# Substitutions in a minibinder against a pectinesterase inhibitor domain-containing protein

Target, from Lamiales: MAQTSTAVYFLLALLSSSAVSALKLNPFCANSDDQTLCSQLAGGAKTWAEAMTHTLESVRDKVKAGKCIAYGVESKLPQDFRPQTKESIAATCREAYDNVVDNIEQCIGFVKSDPYSSLDTYLSATTFTDCTDGLNEFKVTLPEVADYDKEVLKLSGILLAVAQKKQH

Starting binder: MSKEERLRRLQKRDFSLLEEVFRRMMEFIKEMMEYVRKNSELFSKEEFIEIMEELLDLKRGVRKVYRELIKELTEIFRKEYRELRK

In silico complex, binder last:
């Protein structure tokens, strides 16, 4: 009985100490609604600056991977829309993703140089749903965009939660 | 005011008023778009599309100005902080 309990505990510890440590145990994720995902993004970081940087980089990379979705919106719009209408919607989607990437990249630079003012300012200025909102105004639904924007919005909550744990 | 307090205020930069103004402007544009959508029968199809395009472009323009303003003010305050510390 004691040997079995010890072996199970050891296996759980091994899982936690390698890939799983990013999944469950990062204290800088304490305020997050999804501590498992937050810990995955923080990547085993031991300091706040490390956790904040890893999380910012992970979200940036996710948004960059979705840029082709946003840049492909024009060709998926109703064919009876005027070219000017299609361009206005497409520009909204391109700028939404470009602005998020730019703001997150600025935030990465601010982790060390300005974590108490510029980081918070740029995080709060980041809007993650502008593409889907623009489509909805014209009663257009592109599920691929909507699903991706929803995922990125969840990640924005993780960024805010990690930022709240900065040390004073 | 002392040098130490001036340094602290330059570092703390509270943009909450600007953020609130921006949020209100975006909310106002959203409400205008909703009014146009709910009253779409009062416009021809071409008129509806043109008004919605103008509102969407206005929304993008307001966001662009706000982003540029935040970046410019941030750089000004960071520069003044560095100069005062010398």
């Amino acid at each position: 009985m004691a040997q079995t309990s010890t072996a199970v505990y050891f296996l759980l510890a091994l899982l936690s100490s390698s890939a799983v440590s990013a999944l469950k145990l990062n204290p800088f994720c304490a305020n997050s609604d999804d501590q498992t995902l937050c810990s995955q993004l923080a990547g085993g970081a031991k300091t706040w600056a490390e956790a904040m940087t890893h999380t910012l980089e992970s979200v940036r990379d996710k948004v960059k991977a979705g840029k082709c979705i946003a840049y492909g919106v024009e060709s998926k719009l109703p064919q009876d829309f005027r070219p000017q209408t299609k361009e206005s919607i497409a520009a909204t989607c391109r700028e939404a993703y470009d602005n998020v990437v730019d703001n997150i990249e600025q935030c990465i630079g601010f982790v060390k140089s300005d974590p108490y003012s510029s980081l918070d300012t740029y995080l709060s200025a980041t809007t993650f749903t502008d593409c889907t909102d623009g489509l909805n105004e014209f009663k257009v639904t592109l599920p691929e965009v909507a699903d991706y924007d929803k995922e990125v919005l969840k990640l924005s909550g993780i960024l805010l939660a990690v930022a709240q744990k900065k040390q004073h | 005011m002392s040098k130490e307090e001036r340094l602290r205020r330059l570092q703390k930069r509270d943009f909450s008023l600007l953020e609130e103004v921006f949020r209100r402007m975006m909310e106002f544009i959203k409400e205008m778009m909703e009014y146009v959508r709910k009253n779409s029968e009062l416009f021809s199809k071409e008129e509806f599309i043109e008004i919605m395009e103008e509102l969407l472009d206005l929304k993008r323009g307001v966001r662009k100005v706000y982003r540029e303003l935040i970046k410019e003010l941030t750089e000004i305050f960071r520069k003044e902080y560095r100069e005062l510390r010398k």

All structures and binding outcomes here are computed predictions, not measurements.

## The helical face around target F110 and T121

Round 1. Is the target predicted to be bound less tightly after the binder substitutions E68S+R78K?

Result: No, about equally tightly, so the starting binder remains the baseline, the best design so far. Binder position 68 has no steady contact either way. K78 only grazes target F110 and loses arginine's salt bridge to target D114, which appears dispensable.

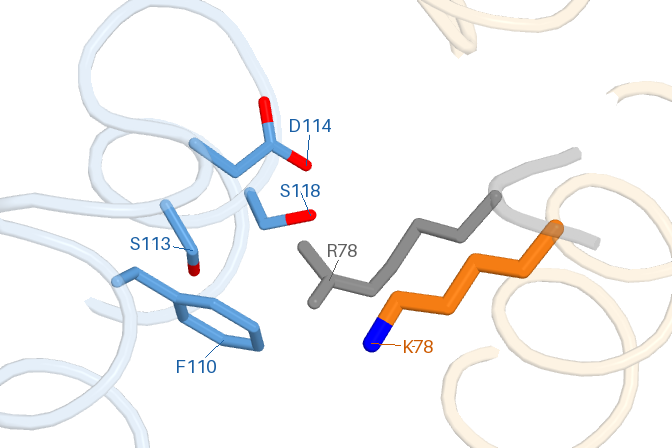
R78K near target F110 and D114, with the old side chain gray, the new one orange and target residues blue. The close-ups each come from a single predicted structure, whose polar contacts are dashed; the description keeps to bonds found in a majority of the models.

Round 2. Does the modelled binder attach better after E19M?

Result: Yes, it attaches better, and M19 enters the baseline. This helix 1 position trades a hydrogen bond to target S124 for packing against target T121. Binder Q11 also takes over from R13 in contacting target D114. The uncharged patch around T121 may be a poor home for glutamate.

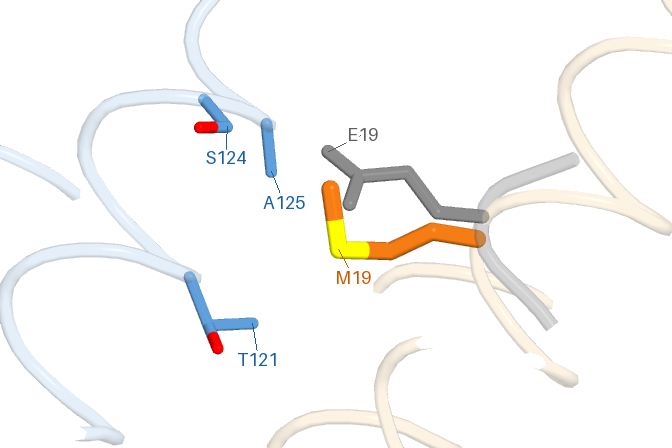
E19M beside target T121, S124 and A125.

Round 3. How would you describe the predicted impact of Q11I+T74E on binding?

Result: Strongly negative, most likely, and both are dropped. Binder Q11 had hydrogen-bonded to target D114, while binder T74 lay against target F110 and hydrogen-bonded to Y122. The variant has no reliable pose, so new contacts cannot explain the loss. A charge beside two aromatic rings could be costly, but either substitution may be responsible.

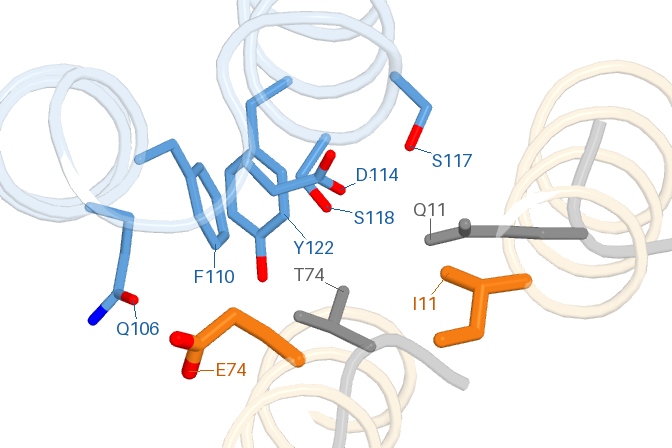
T74E and Q11I with target F110, D114, S117 and Y122.

## Along the length of the interface

Round 4. Is the target expected to be held less tightly after Q11K+E53S?

Result: No, about equally tightly, and the baseline stands. Binder K11 forms a salt bridge with target D114 and a hydrogen bond to S118. On helix 2, S53 gives up glutamate's salt bridge to target R82 and hydrogen bonds to Q84 and T85. Either these matter little or the two changes offset each other.

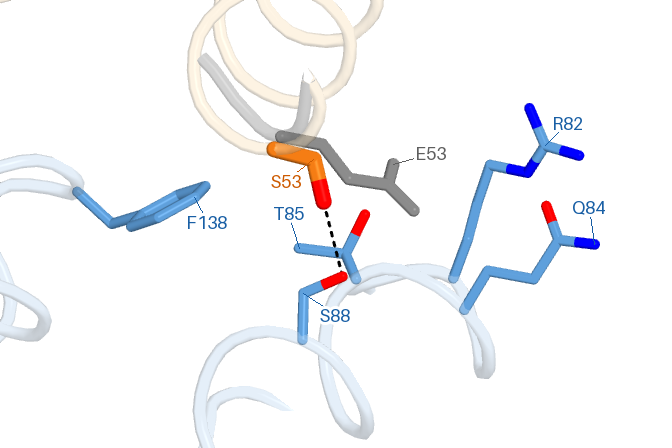
E53S near target R82, Q84 and T85.

Round 5. Does the binder attach better in the model after R67K+R78S?

Result: No, it attaches far less well, and neither is kept. Binder K67 still bonds to target N99 and D102, but loses the hydrogen bond to N103 and the packing on N99. Binder K71 and T74 lose polar contacts too. Position 78 was hardly touching the target, so suspicion falls on 67, where arginine's broad head can serve more partners than lysine's.

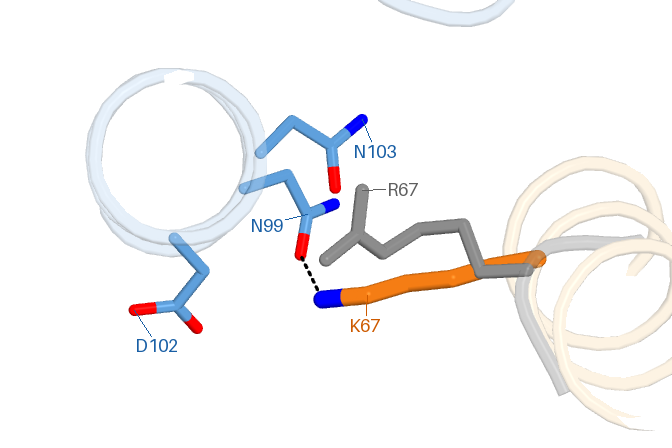
R67K facing target N99, D102 and N103.

Round 6. What impact is F48W+I70L predicted to have on binding?

Result: Positive, most likely, and both join the baseline. Binder F48 only brushed target E137, whereas the larger W48 rests against target F138 and K139. Binder L70 covers target T121 and Y122, as isoleucine did. The indole's reach is a plausible explanation, although neither substitution is tested alone.

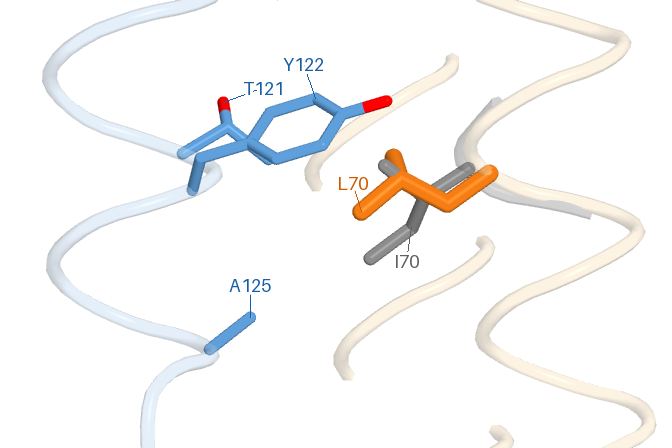
I70L beside target T121, Y122 and A125.

Round 7. Will the modelled target be bound less tightly after F15S+I49Q?

Result: No, more tightly, and both are carried forward. Binder S15 sheds most of phenylalanine's contact with target S117, S118 and T121. Binder position 49 shifts from target T85 to the loop residues F81 and R82, hydrogen-bonding to the R82 backbone. Less bulk at 15 or a better fit at 49 could account for the gain.

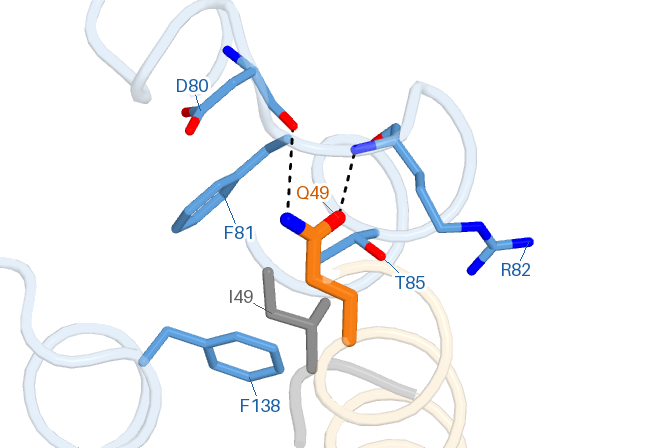
I49Q near target F81, R82 and T85.

## The charged side chains of binder helix 2

Round 8. Is the binder predicted to attach better after E50R+K71F?

Result: No, about as before, so neither is adopted. Binder position 50 leans on target R82 with either charge. Binder F71 loses lysine's salt bridge to target D102 and scarcely reaches Y122, and binder T74 loses its hydrogen bond to Y122. Round 5 lost both bonds too, so their apparent dispensability here points further toward R67.

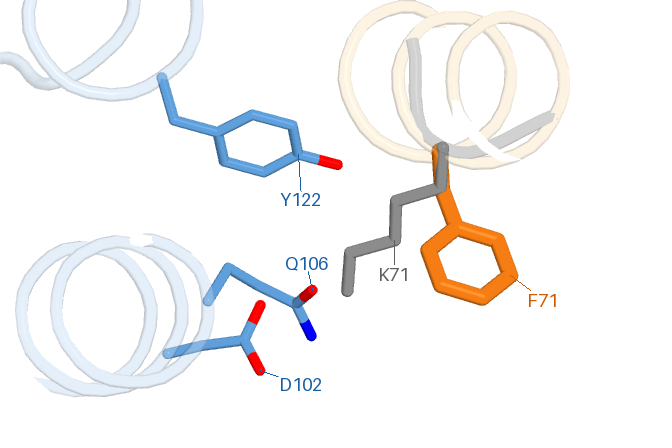
K71F near target D102, Q106 and Y122.

Round 9. How would you describe the computed effect of R60N on binding?

Result: Negligible, most likely, and R60 stays. Binder N60 still lies against target T92 and adds a hydrogen bond to it, but loses the salt bridge to target E95. Binder K64 now pairs with E95, which may compensate.

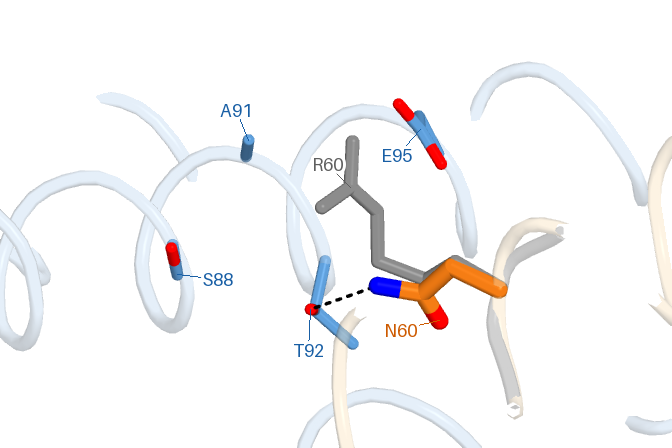
R60N beside target T92 and E95.

## The loop at target R82 and nearby helices

Round 10. Is a looser hold on the target predicted after Q49L?

Result: No, an equally tight one, and the baseline keeps Q49. Leucine contacts target F81 and F138 but cannot hydrogen-bond to the R82 backbone through its side chain. Nonpolar packing seems an adequate replacement.

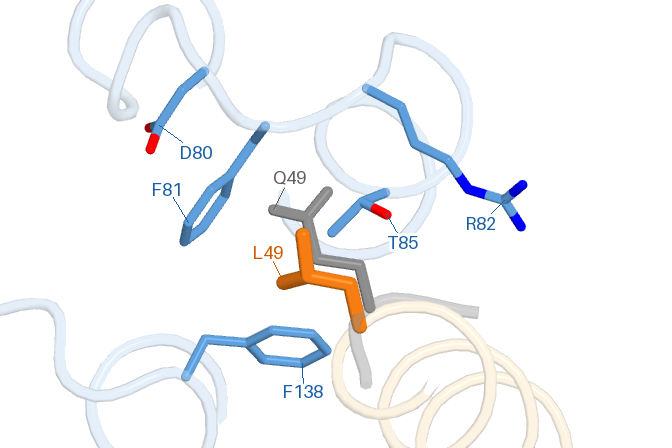
Q49L near target F81, R82 and F138.

Round 11. Does the binder attach better in the prediction after E53L+R67Q?

Result: No, it attaches less well, and both are discarded. Binder L53 retains only packing on target Q84. The shorter, neutral Q67 just skims target N99 and N103 and has no salt bridge to D102. Since round 4 tolerated losing E53, removing R67 is the likelier cause, though this is not isolated.

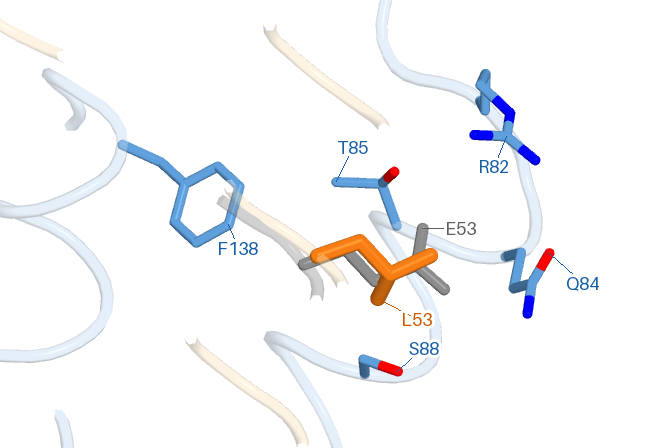
E53L near target R82, Q84 and T85.

## The patch around target E137

Round 12. What is the expected impact of K30R on binding?

Result: Negligible, most likely, so the baseline is unchanged. Both positive side chains at this helix 1 position barely reach target E137, leaving little to gain or lose.

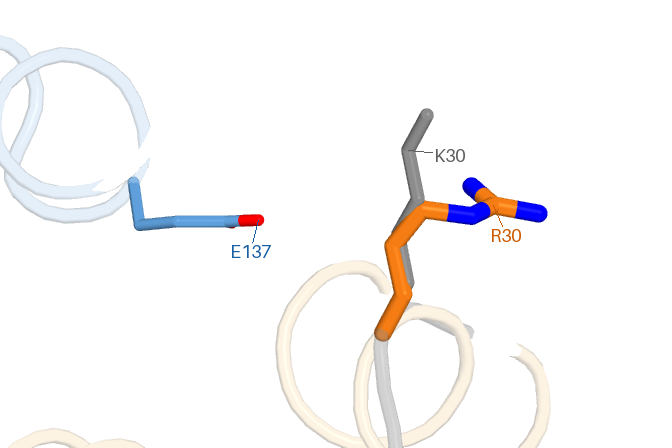
K30R near target E137.

Round 13. Is the target modelled as less tightly bound after M52Q?

Result: No, equally tightly, and M52 is retained. Binder M52 lies across target E137 and F138. Glutamine, of similar length, keeps the F138 contact and hydrogen-bonds to the E137 backbone, which may repay the cost of placing a polar group there.

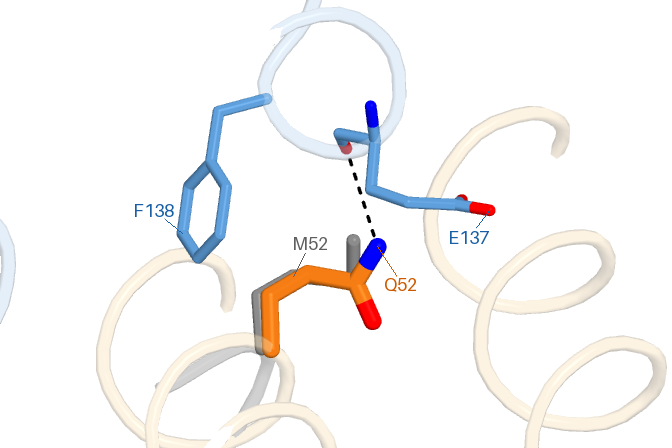
M52Q beside target E137 and F138.

## Target A125 and the R82 loop

Round 14. Is the binder expected to attach better after M19A?

Result: No, about as before, and M19 stays. Binder M19 by now rests on target S124 and A125, whereas alanine makes no steady contact. This suggests that round 2 gained more from removing glutamate than from methionine's packing, although the surrounding design has since changed.

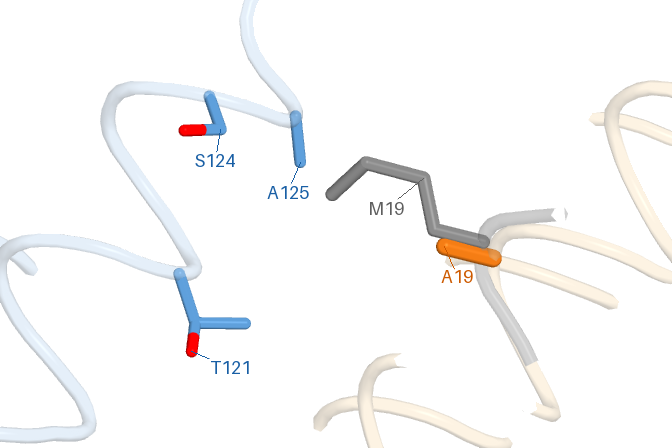
M19A near target T121, S124 and A125.

Round 15. How would you describe the modelled impact of Q49E on binding?

Result: Negligible, most likely, and Q49 remains. Glutamate preserves the contacts with target F81 and R82, including the backbone hydrogen bond, and adds a hydrogen bond to target T85. The contacts do not explain why this brings no gain.

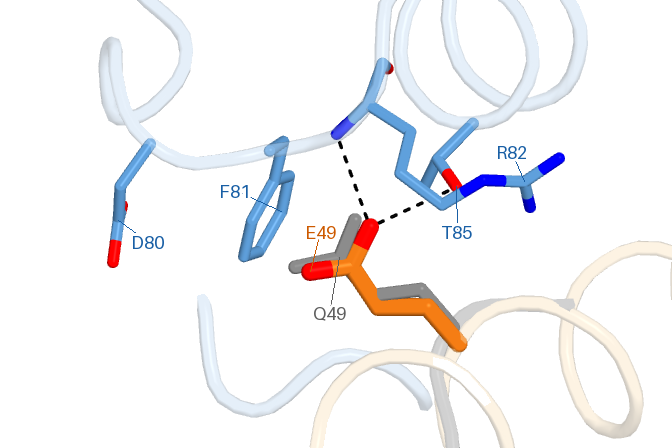
Q49E near target F81, R82 and T85.

## What this target wants from a binder

The best design is the baseline from round 7, carrying F15S+E19M+F48W+I49Q+I70L. It has a confidently modelled interface and is predicted to bind far better than the starting binder.

Final binder: MSKEERLRRLQKRDSSLLMEVFRRMMEFIKEMMEYVRKNSELFSKEEWQEIMEELLDLKRGVRKVYRELLKELTEIFRKEYRELRK

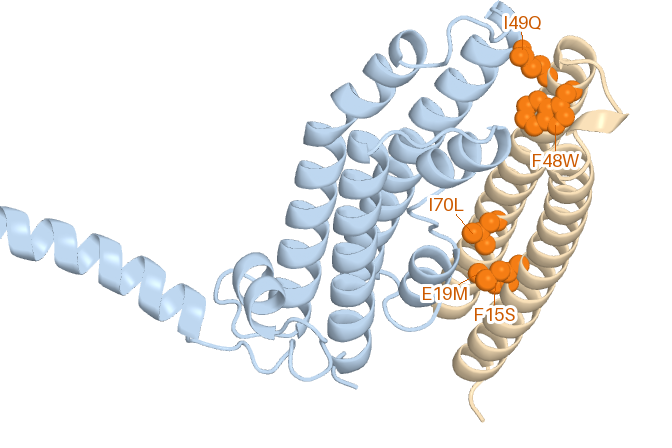
The final complex, with the target pale blue, the binder pale orange and side chains that differ from the start as orange spheres.

The predictions favor an interface carried mainly by binder helix 2. Arginine at 67 appears especially valuable, engaging target N99, D102 and N103 together. Hydrophobic W48, M52 and L56 gather around target F138, while binder L70 and T74 cover target T121, Y122 and F110. Binder D57 and R63 bond to target S88 and D130, respectively, though they, like L56, are never varied.

On helix 1, the models favor an uncharged residue at 19, accept a small one at 15, and accommodate glutamine or lysine at 11. Position 49 takes glutamine, glutamate or leucine about equally, and 52 accepts glutamine. The salt bridges from binder positions 53, 60 and 71 look individually dispensable.

The predictions argue against glutamate at 19, the pair Q11I+T74E, and replacing R67, although that last warning rests on paired substitutions. They also show that an extra hydrogen bond does not by itself improve modelled binding.